Researcher: How does a small helical binder grip a surface where exposed hydrophobic side chains on strands lie beside polar and charged groups on loops and helices? That is the problem at this site on TsaE, a tRNA threonylcarbamoyladenosine biosynthesis protein from Candidatus Pantoea edessiphila.

The target sequence is MKNYICRLSNEKNTIELGKQLGNICFNCSANIYLYGDIGVGKTTFVRGFLNAIGYYGLVKSPTYTFIESYTINNNILHHIDLYRITNENELDFIDIYEYFDNNTICIVEWPQRGNNILPLPDLALILSYSDNERESTIIPYSSVAINWINQLCNIRN

The starting binder, a 63-residue minibinder, is FEETLEMLERLKNTDDLAERNRLISGILLRKDEAVGDPSIDPVVQEQYRQAWQRAIEIVKEQQ

Computed backbone of the complex, before any changes:
């Protein structure tokens, strides 16, 4: 297993990372978890990802609605934000497991709020601050995700 | 906070991918809960922030 670490000097770099992974994952089923503090760039990453698959409209984190779904070119993407979850039983109530389908892309912000209920992701990104810049530590949890990281590394080299 | 320290030690030593994900997520959750609670001593809140930073360092070393 090999983690991938990349520097994100500015917001444009965060958008570009999202676009690169979006182009790689577009034809795949994918579960992606985004860890990191408020303002670190999680929603900026999602905007880049959605741009890559052809959505250029407004992208806001669905903090109050929990889930915002997109259907683009016969692909379904669920943008999930668990920031307001205070009790994991709330996830059972909304039947969160139904959104992790074999034919969809799920991007989850604040996945730690569902720690005991959410499935193991394909890929996790830890967005953090390092030396006044942002940094992404990208962790594969499946063989498909390892392949995605290899593709990402080839693009960024 | 003692539980967070145990989770950090476990994170260093685990080869189980599911456990690694649960530990990363759990350490962050405890940090969020502590930092988000104004009744908690700011010194303790900072300990949780530092534990999360340590978790990130451990993960980066596991390449």

Modeller: It has to cover the hydrophobic patches while accommodating the polar groups, here using its second and third helices. All structures and binding effects come from computed models, not measurements. Each trial is compared with the parent sequence, meaning the best design so far.

Researcher: The first trial changes the binder's L to M at position 28, in helix 2, where leucine rests against the target's Y35 and Q112. What happens?

Modeller: Predicted affinity holds level, so the parent sequence stays. Methionine keeps both contacts and reaches the target's G36, while the binder's I24 settles against Y35. A flexible hydrophobic chain of similar size seems interchangeable with leucine.

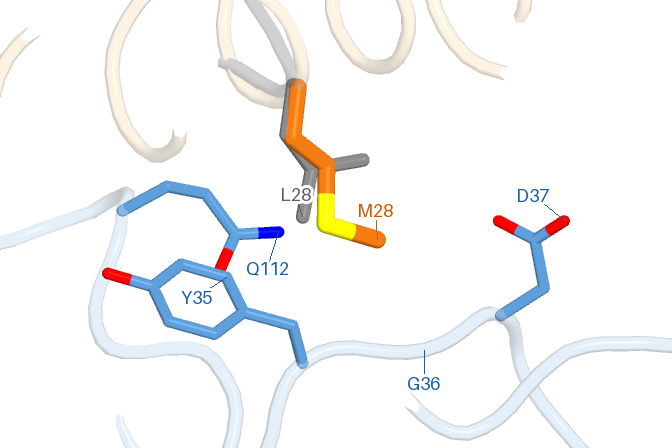
L to M at position 28 beside the target's Y35, G36, D37 and Q112, with the old side chain gray, the new one orange and target residues blue. Only one of the repeated predictions is pictured each time, with dashes for its possible hydrogen bonds; some don't hold up in repeat predictions, and the text doesn't count them.

Researcher: What about W to Y at position 52? This helix 3 tryptophan lies on the target's I126.

Modeller: The mutant is less likely to bind, by the model, and is dropped. Tyrosine only grazes the target's Y35 and I126. Its smaller ring probably cannot cover the hydrophobic surface that the indole reaches.

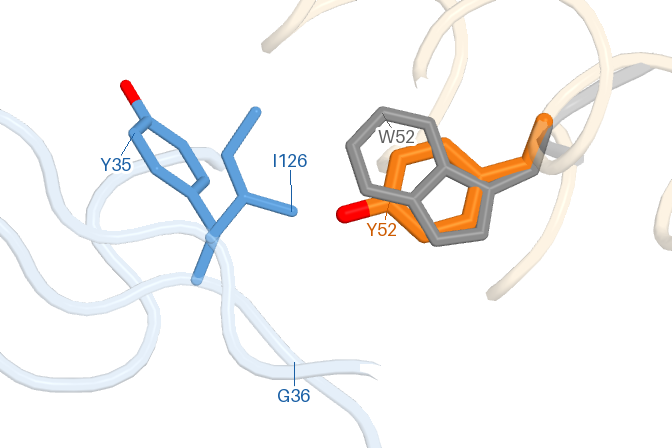
W to Y at position 52, with the target's Y35, G36 and I126.

Researcher: The helix 2 glycine hardly meets the target's N115. How does G to S at position 26 fare?

Modeller: It ties by the score and is not kept. Serine hydrogen-bonds to N115, but the binder's L29 loses the target's R113. An exposed hydrogen bond may earn little because it replaces bonds to water.

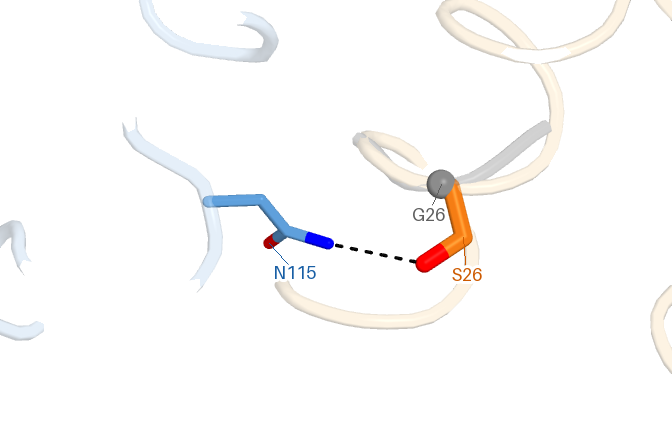
G to S at position 26, near the target's N115.

Researcher: And A to L at position 18, where the helix 2 alanine just brushes the target's L120?

Modeller: No real change in affinity is expected, and alanine stays. Leucine does lie against L120, and the binder's R22 gains a backbone hydrogen bond with the target's N115, but L29 again leaves R113. These changes may offset one another.

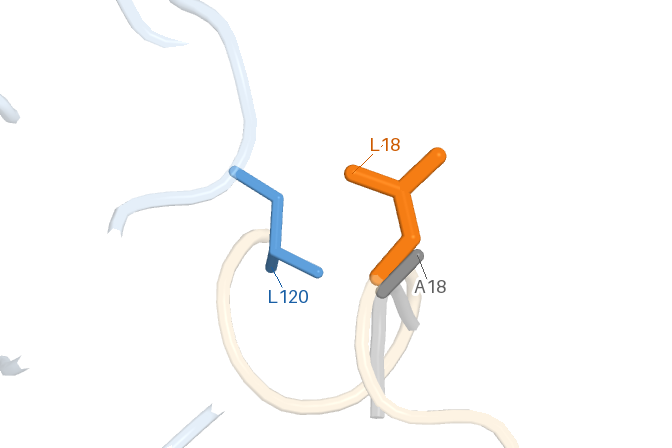
A to L at position 18, next to the target's L120.

Researcher: Near the end of helix 3, glutamine has only glancing contact with the target's M1 and N3. What does Q to E at position 62 do?

Modeller: The two designs are about equally likely to bind, by the model, so the mutation is set aside. Glutamate is just as loosely engaged, and its charge presumably faces solvent.

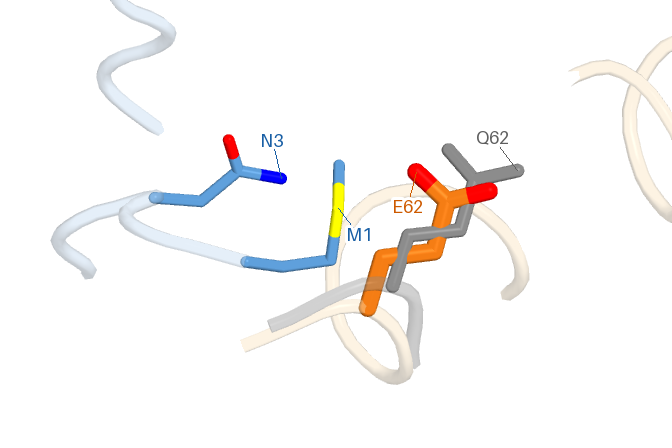
Q to E at position 62, with the target's M1 and N3.

Researcher: Next is L to M at position 17, a helix 2 leucine that leans on the target's M1 and Y141.

Modeller: Predicted affinity stays about where it is, as does the parent sequence. Methionine retains both partners, although the binder's L29 slips off the target's R113. This spot does not appear to need leucine's particular shape.

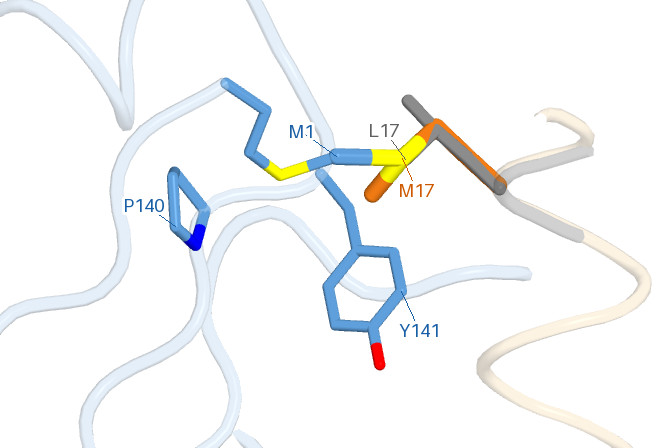
L to M at position 17, alongside the target's M1, P140 and Y141.

Researcher: L29 itself, in helix 2, sits against the target's Q112 and R113. What comes of L to F at position 29?

Modeller: It is neither superior nor inferior by the score, so leucine remains. Phenylalanine keeps only Q112. The binder's E33 forms a salt bridge with R113 instead, and its L17 loses the target's M1. Contacts seem to be traded without net benefit.

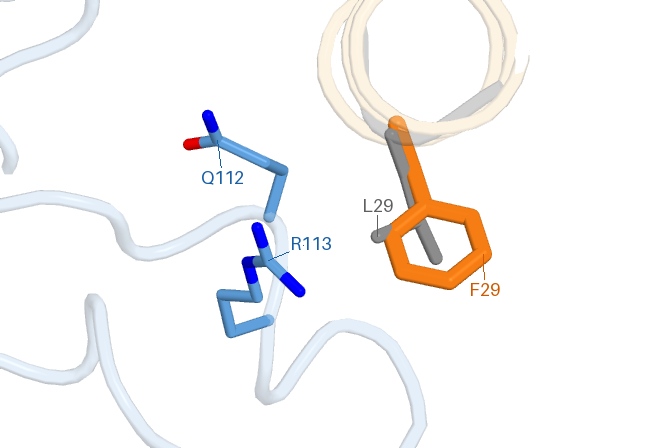
L to F at position 29, with the target's Q112 and R113.

Researcher: Now S to T at position 25. This helix 2 serine nestles among the target's Y35, Q112 and N115, and hydrogen-bonds to N115.

Modeller: That mutation is predicted to destabilize the complex and is discarded. Threonine still touches Q112 and N115, but its hydrogen bond goes to Y35, and the binder's L29 loses R113. The added methyl may fit awkwardly in this enclosed spot, and branching near the backbone is also less favorable in a helix.

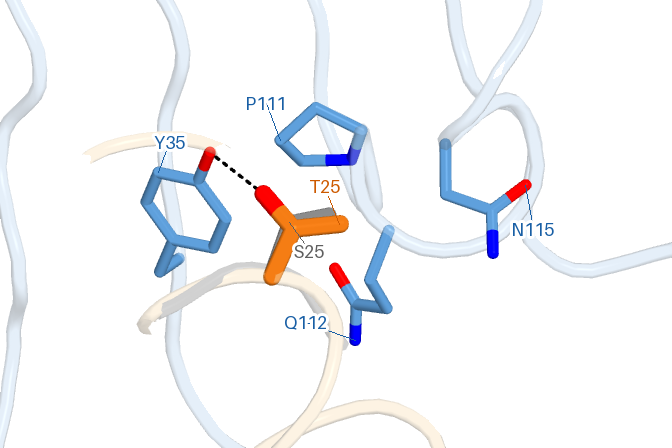
S to T at position 25, among the target's Y35, P111, Q112 and N115.

Researcher: What of I to T at position 24? The helix 2 isoleucine skims the target's I126, I139 and Y141.

Modeller: Expected affinity is much the same, and isoleucine is retained. Threonine makes only faint contact with I126, while the binder's R22 gains a backbone hydrogen bond with the target's N115. There is probably little packing to lose here in this design.

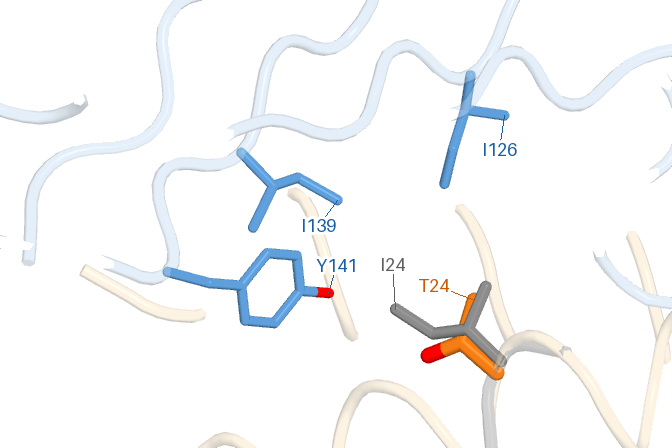
I to T at position 24, near the target's I126, I139 and Y141.

Researcher: In helix 3, valine rests on the target's I139 and has a backbone hydrogen bond with its N3. How about V to L at position 59?

Modeller: The score shows a draw, leaving the parent sequence unchanged. Leucine preserves both interactions, so either aliphatic side chain seems adequate. Elsewhere the binder's I24 meets the target's Y35, S25 swaps its packing on Y35 and its bond to N115 for a hydrogen bond to Y35, and L29 loses R113.

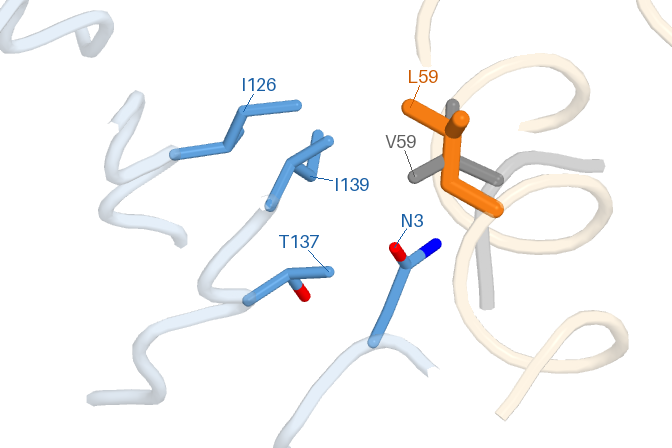
V to L at position 59, with the target's N3, I126, T137 and I139.

Researcher: Back to the leucine against the target's Y35 and Q112: what about L to A at position 28?

Modeller: This is expected to enhance affinity, and it becomes the parent sequence. Alanine still touches both residues. The binder's I24 now packs against Y35, and its D32 meets the target's W110 and forms a salt bridge with R113. In exchange, the binder's N21 gives up its hydrogen bond to Y35, and S25 its packing with Y35 and Q112. A small side chain probably lets the helix settle differently than leucine or methionine allows, bringing opposite charges together.

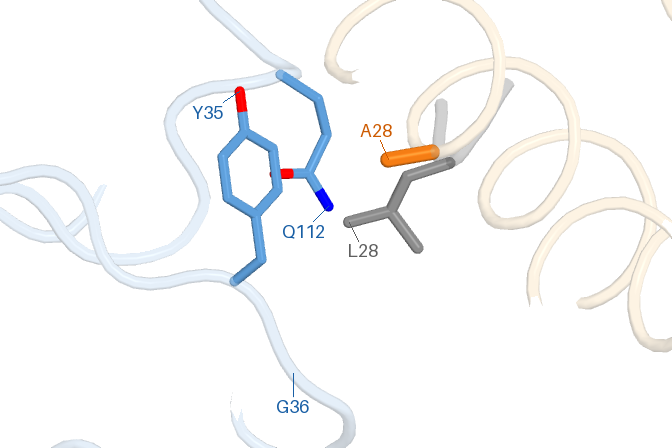
L to A at position 28, beside the target's Y35, G36 and Q112.

Researcher: Then comes F to M at position 1, the binder's N-terminal loop residue, which has no lasting contact with the target.

Modeller: Predicted affinity rises, so this mutation is carried forward along with A28. Methionine makes no stable contact either, and the binder's Q63 loses its contact with the target's N3. The contacts do not explain the gain.

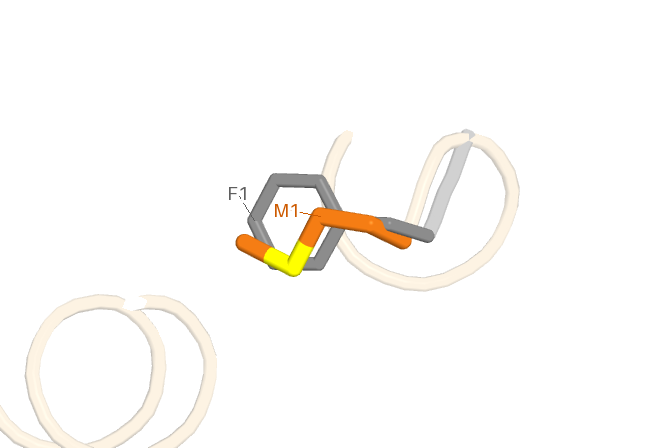
F to M at position 1, with no target residue near enough to be drawn.

Researcher: The alanine in the new parent sequence touches the target's Y35 and Q112. What does A to E at position 28 bring?

Modeller: Predicted affinity falls sharply, and alanine stays. Glutamate keeps both contacts and hydrogen-bonds to Q112 and the backbone of the target's G36, yet it lies close to the target's acidic D37. The binder's D32 also ends up near D37, losing its packing with Q112 and its salt bridge to R113. Its L29 loses R113 too, though S25 gains packing with Q112 and N115. Since leucine and methionine are tolerated, bulk alone is an unlikely cause. Crowded negative charges probably cost more than the hydrogen bonds repay.

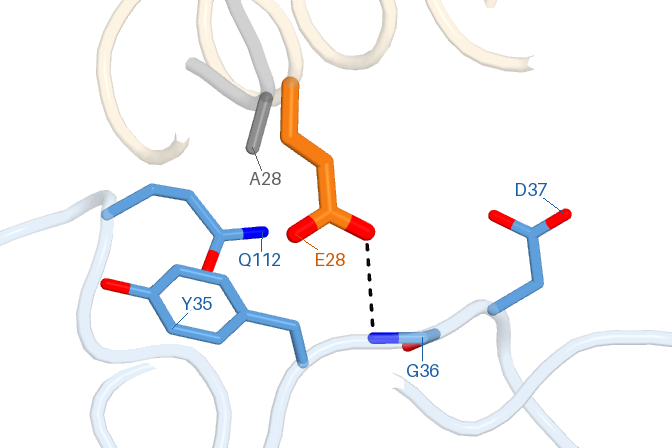
A to E at position 28, with the target's Y35, G36, D37 and Q112.

Researcher: How does L to I at position 17 compare, given the leucine's contacts with the target's M1 and Y141?

Modeller: It is predicted to leave the complex about as stable and is not adopted. Isoleucine holds only Y141, while the binder's K60 picks up the target's T137. The M1 contact appears dispensable.

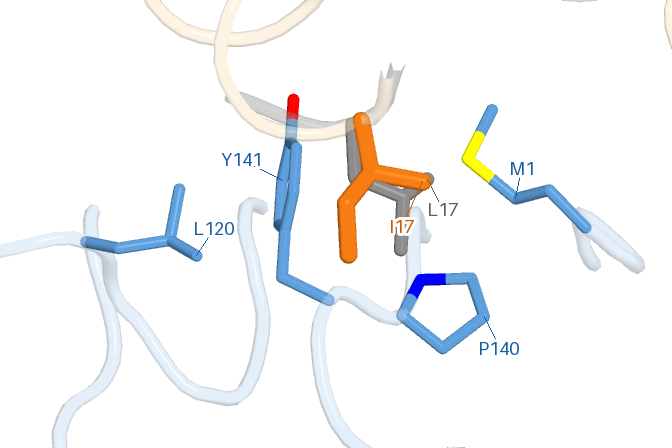
L to I at position 17, near the target's M1, L120, P140 and Y141.

Researcher: And L to S at position 17, putting a small polar group where leucine meets those same two residues?

Modeller: The score again barely moves, so the parent sequence keeps leucine. Serine scarcely reaches the target's M1, L120 and Y141. The binder's K60 gains the target's T137, and its Q63 loses I5. With methionine, isoleucine and serine all tolerated, packing here probably contributes little.

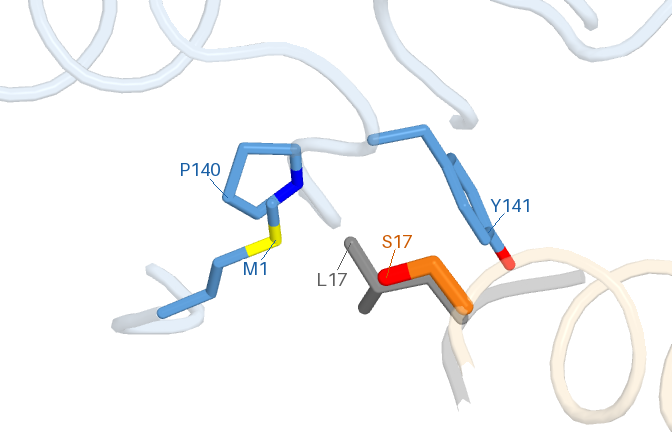
L to S at position 17, with the target's M1, P140 and Y141.

Researcher: What about G to N at position 26, the glycine at the fringe of the target's N115?

Modeller: The design is no more or less likely to bind, by the model, and glycine remains. Asparagine hydrogen-bonds to N115, but the binder's S25 loses its own bond there, and D32 leaves the target's Q112 packing and nears D37. As with serine, the new bond seems to offer no net gain.

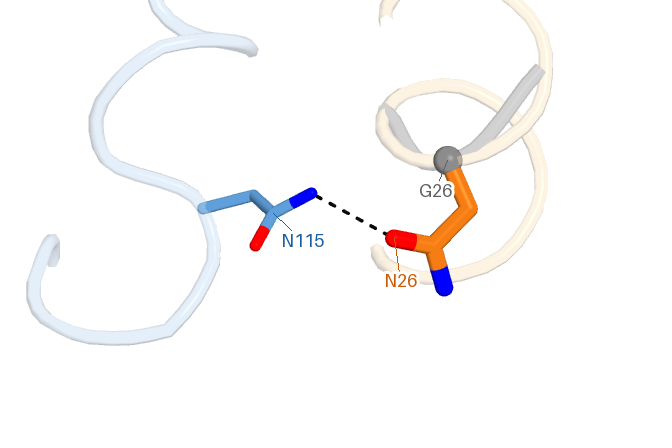
G to N at position 26, beside the target's N115.

Researcher: Which design comes out best overall?

Modeller: The one with L to A at position 28 and F to M at position 1. It is far superior to the start by the score, and its interface is predicted with confidence.

Its sequence is MEETLEMLERLKNTDDLAERNRLISGIALRKDEAVGDPSIDPVVQEQYRQAWQRAIEIVKEQQ

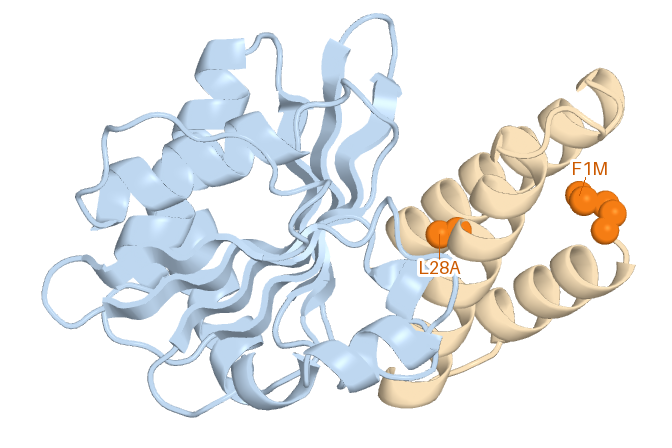
The whole final complex, with the target pale blue, the binder pale orange and the side chains that differ from the start as orange spheres.

Researcher: So what does this target want from a binder?

Modeller: The predictions favor a large aromatic at binder position 52, with tryptophan covering the target's Y35 and I126. The binder's I56 and an aliphatic residue at 59 extend that cover over I126 and I139. In helix 2 they favor small side chains facing the target: alanine at 28 against Y35 and Q112, and serine at 25 bonding to N115.

Around this core, the model pairs the binder's K31, D32 and K60 with the target's D37, R113 and E135, respectively, though no trial mutates those binder residues. Binder positions 17, 18, 24, 26, 29 and 62 tolerate the substitutions tried, and methionine is preferred at 1 for no evident interface reason. The predictions argue against a smaller ring at 52, threonine at 25 and, most strongly, a negative charge at 28 beside the target's D37.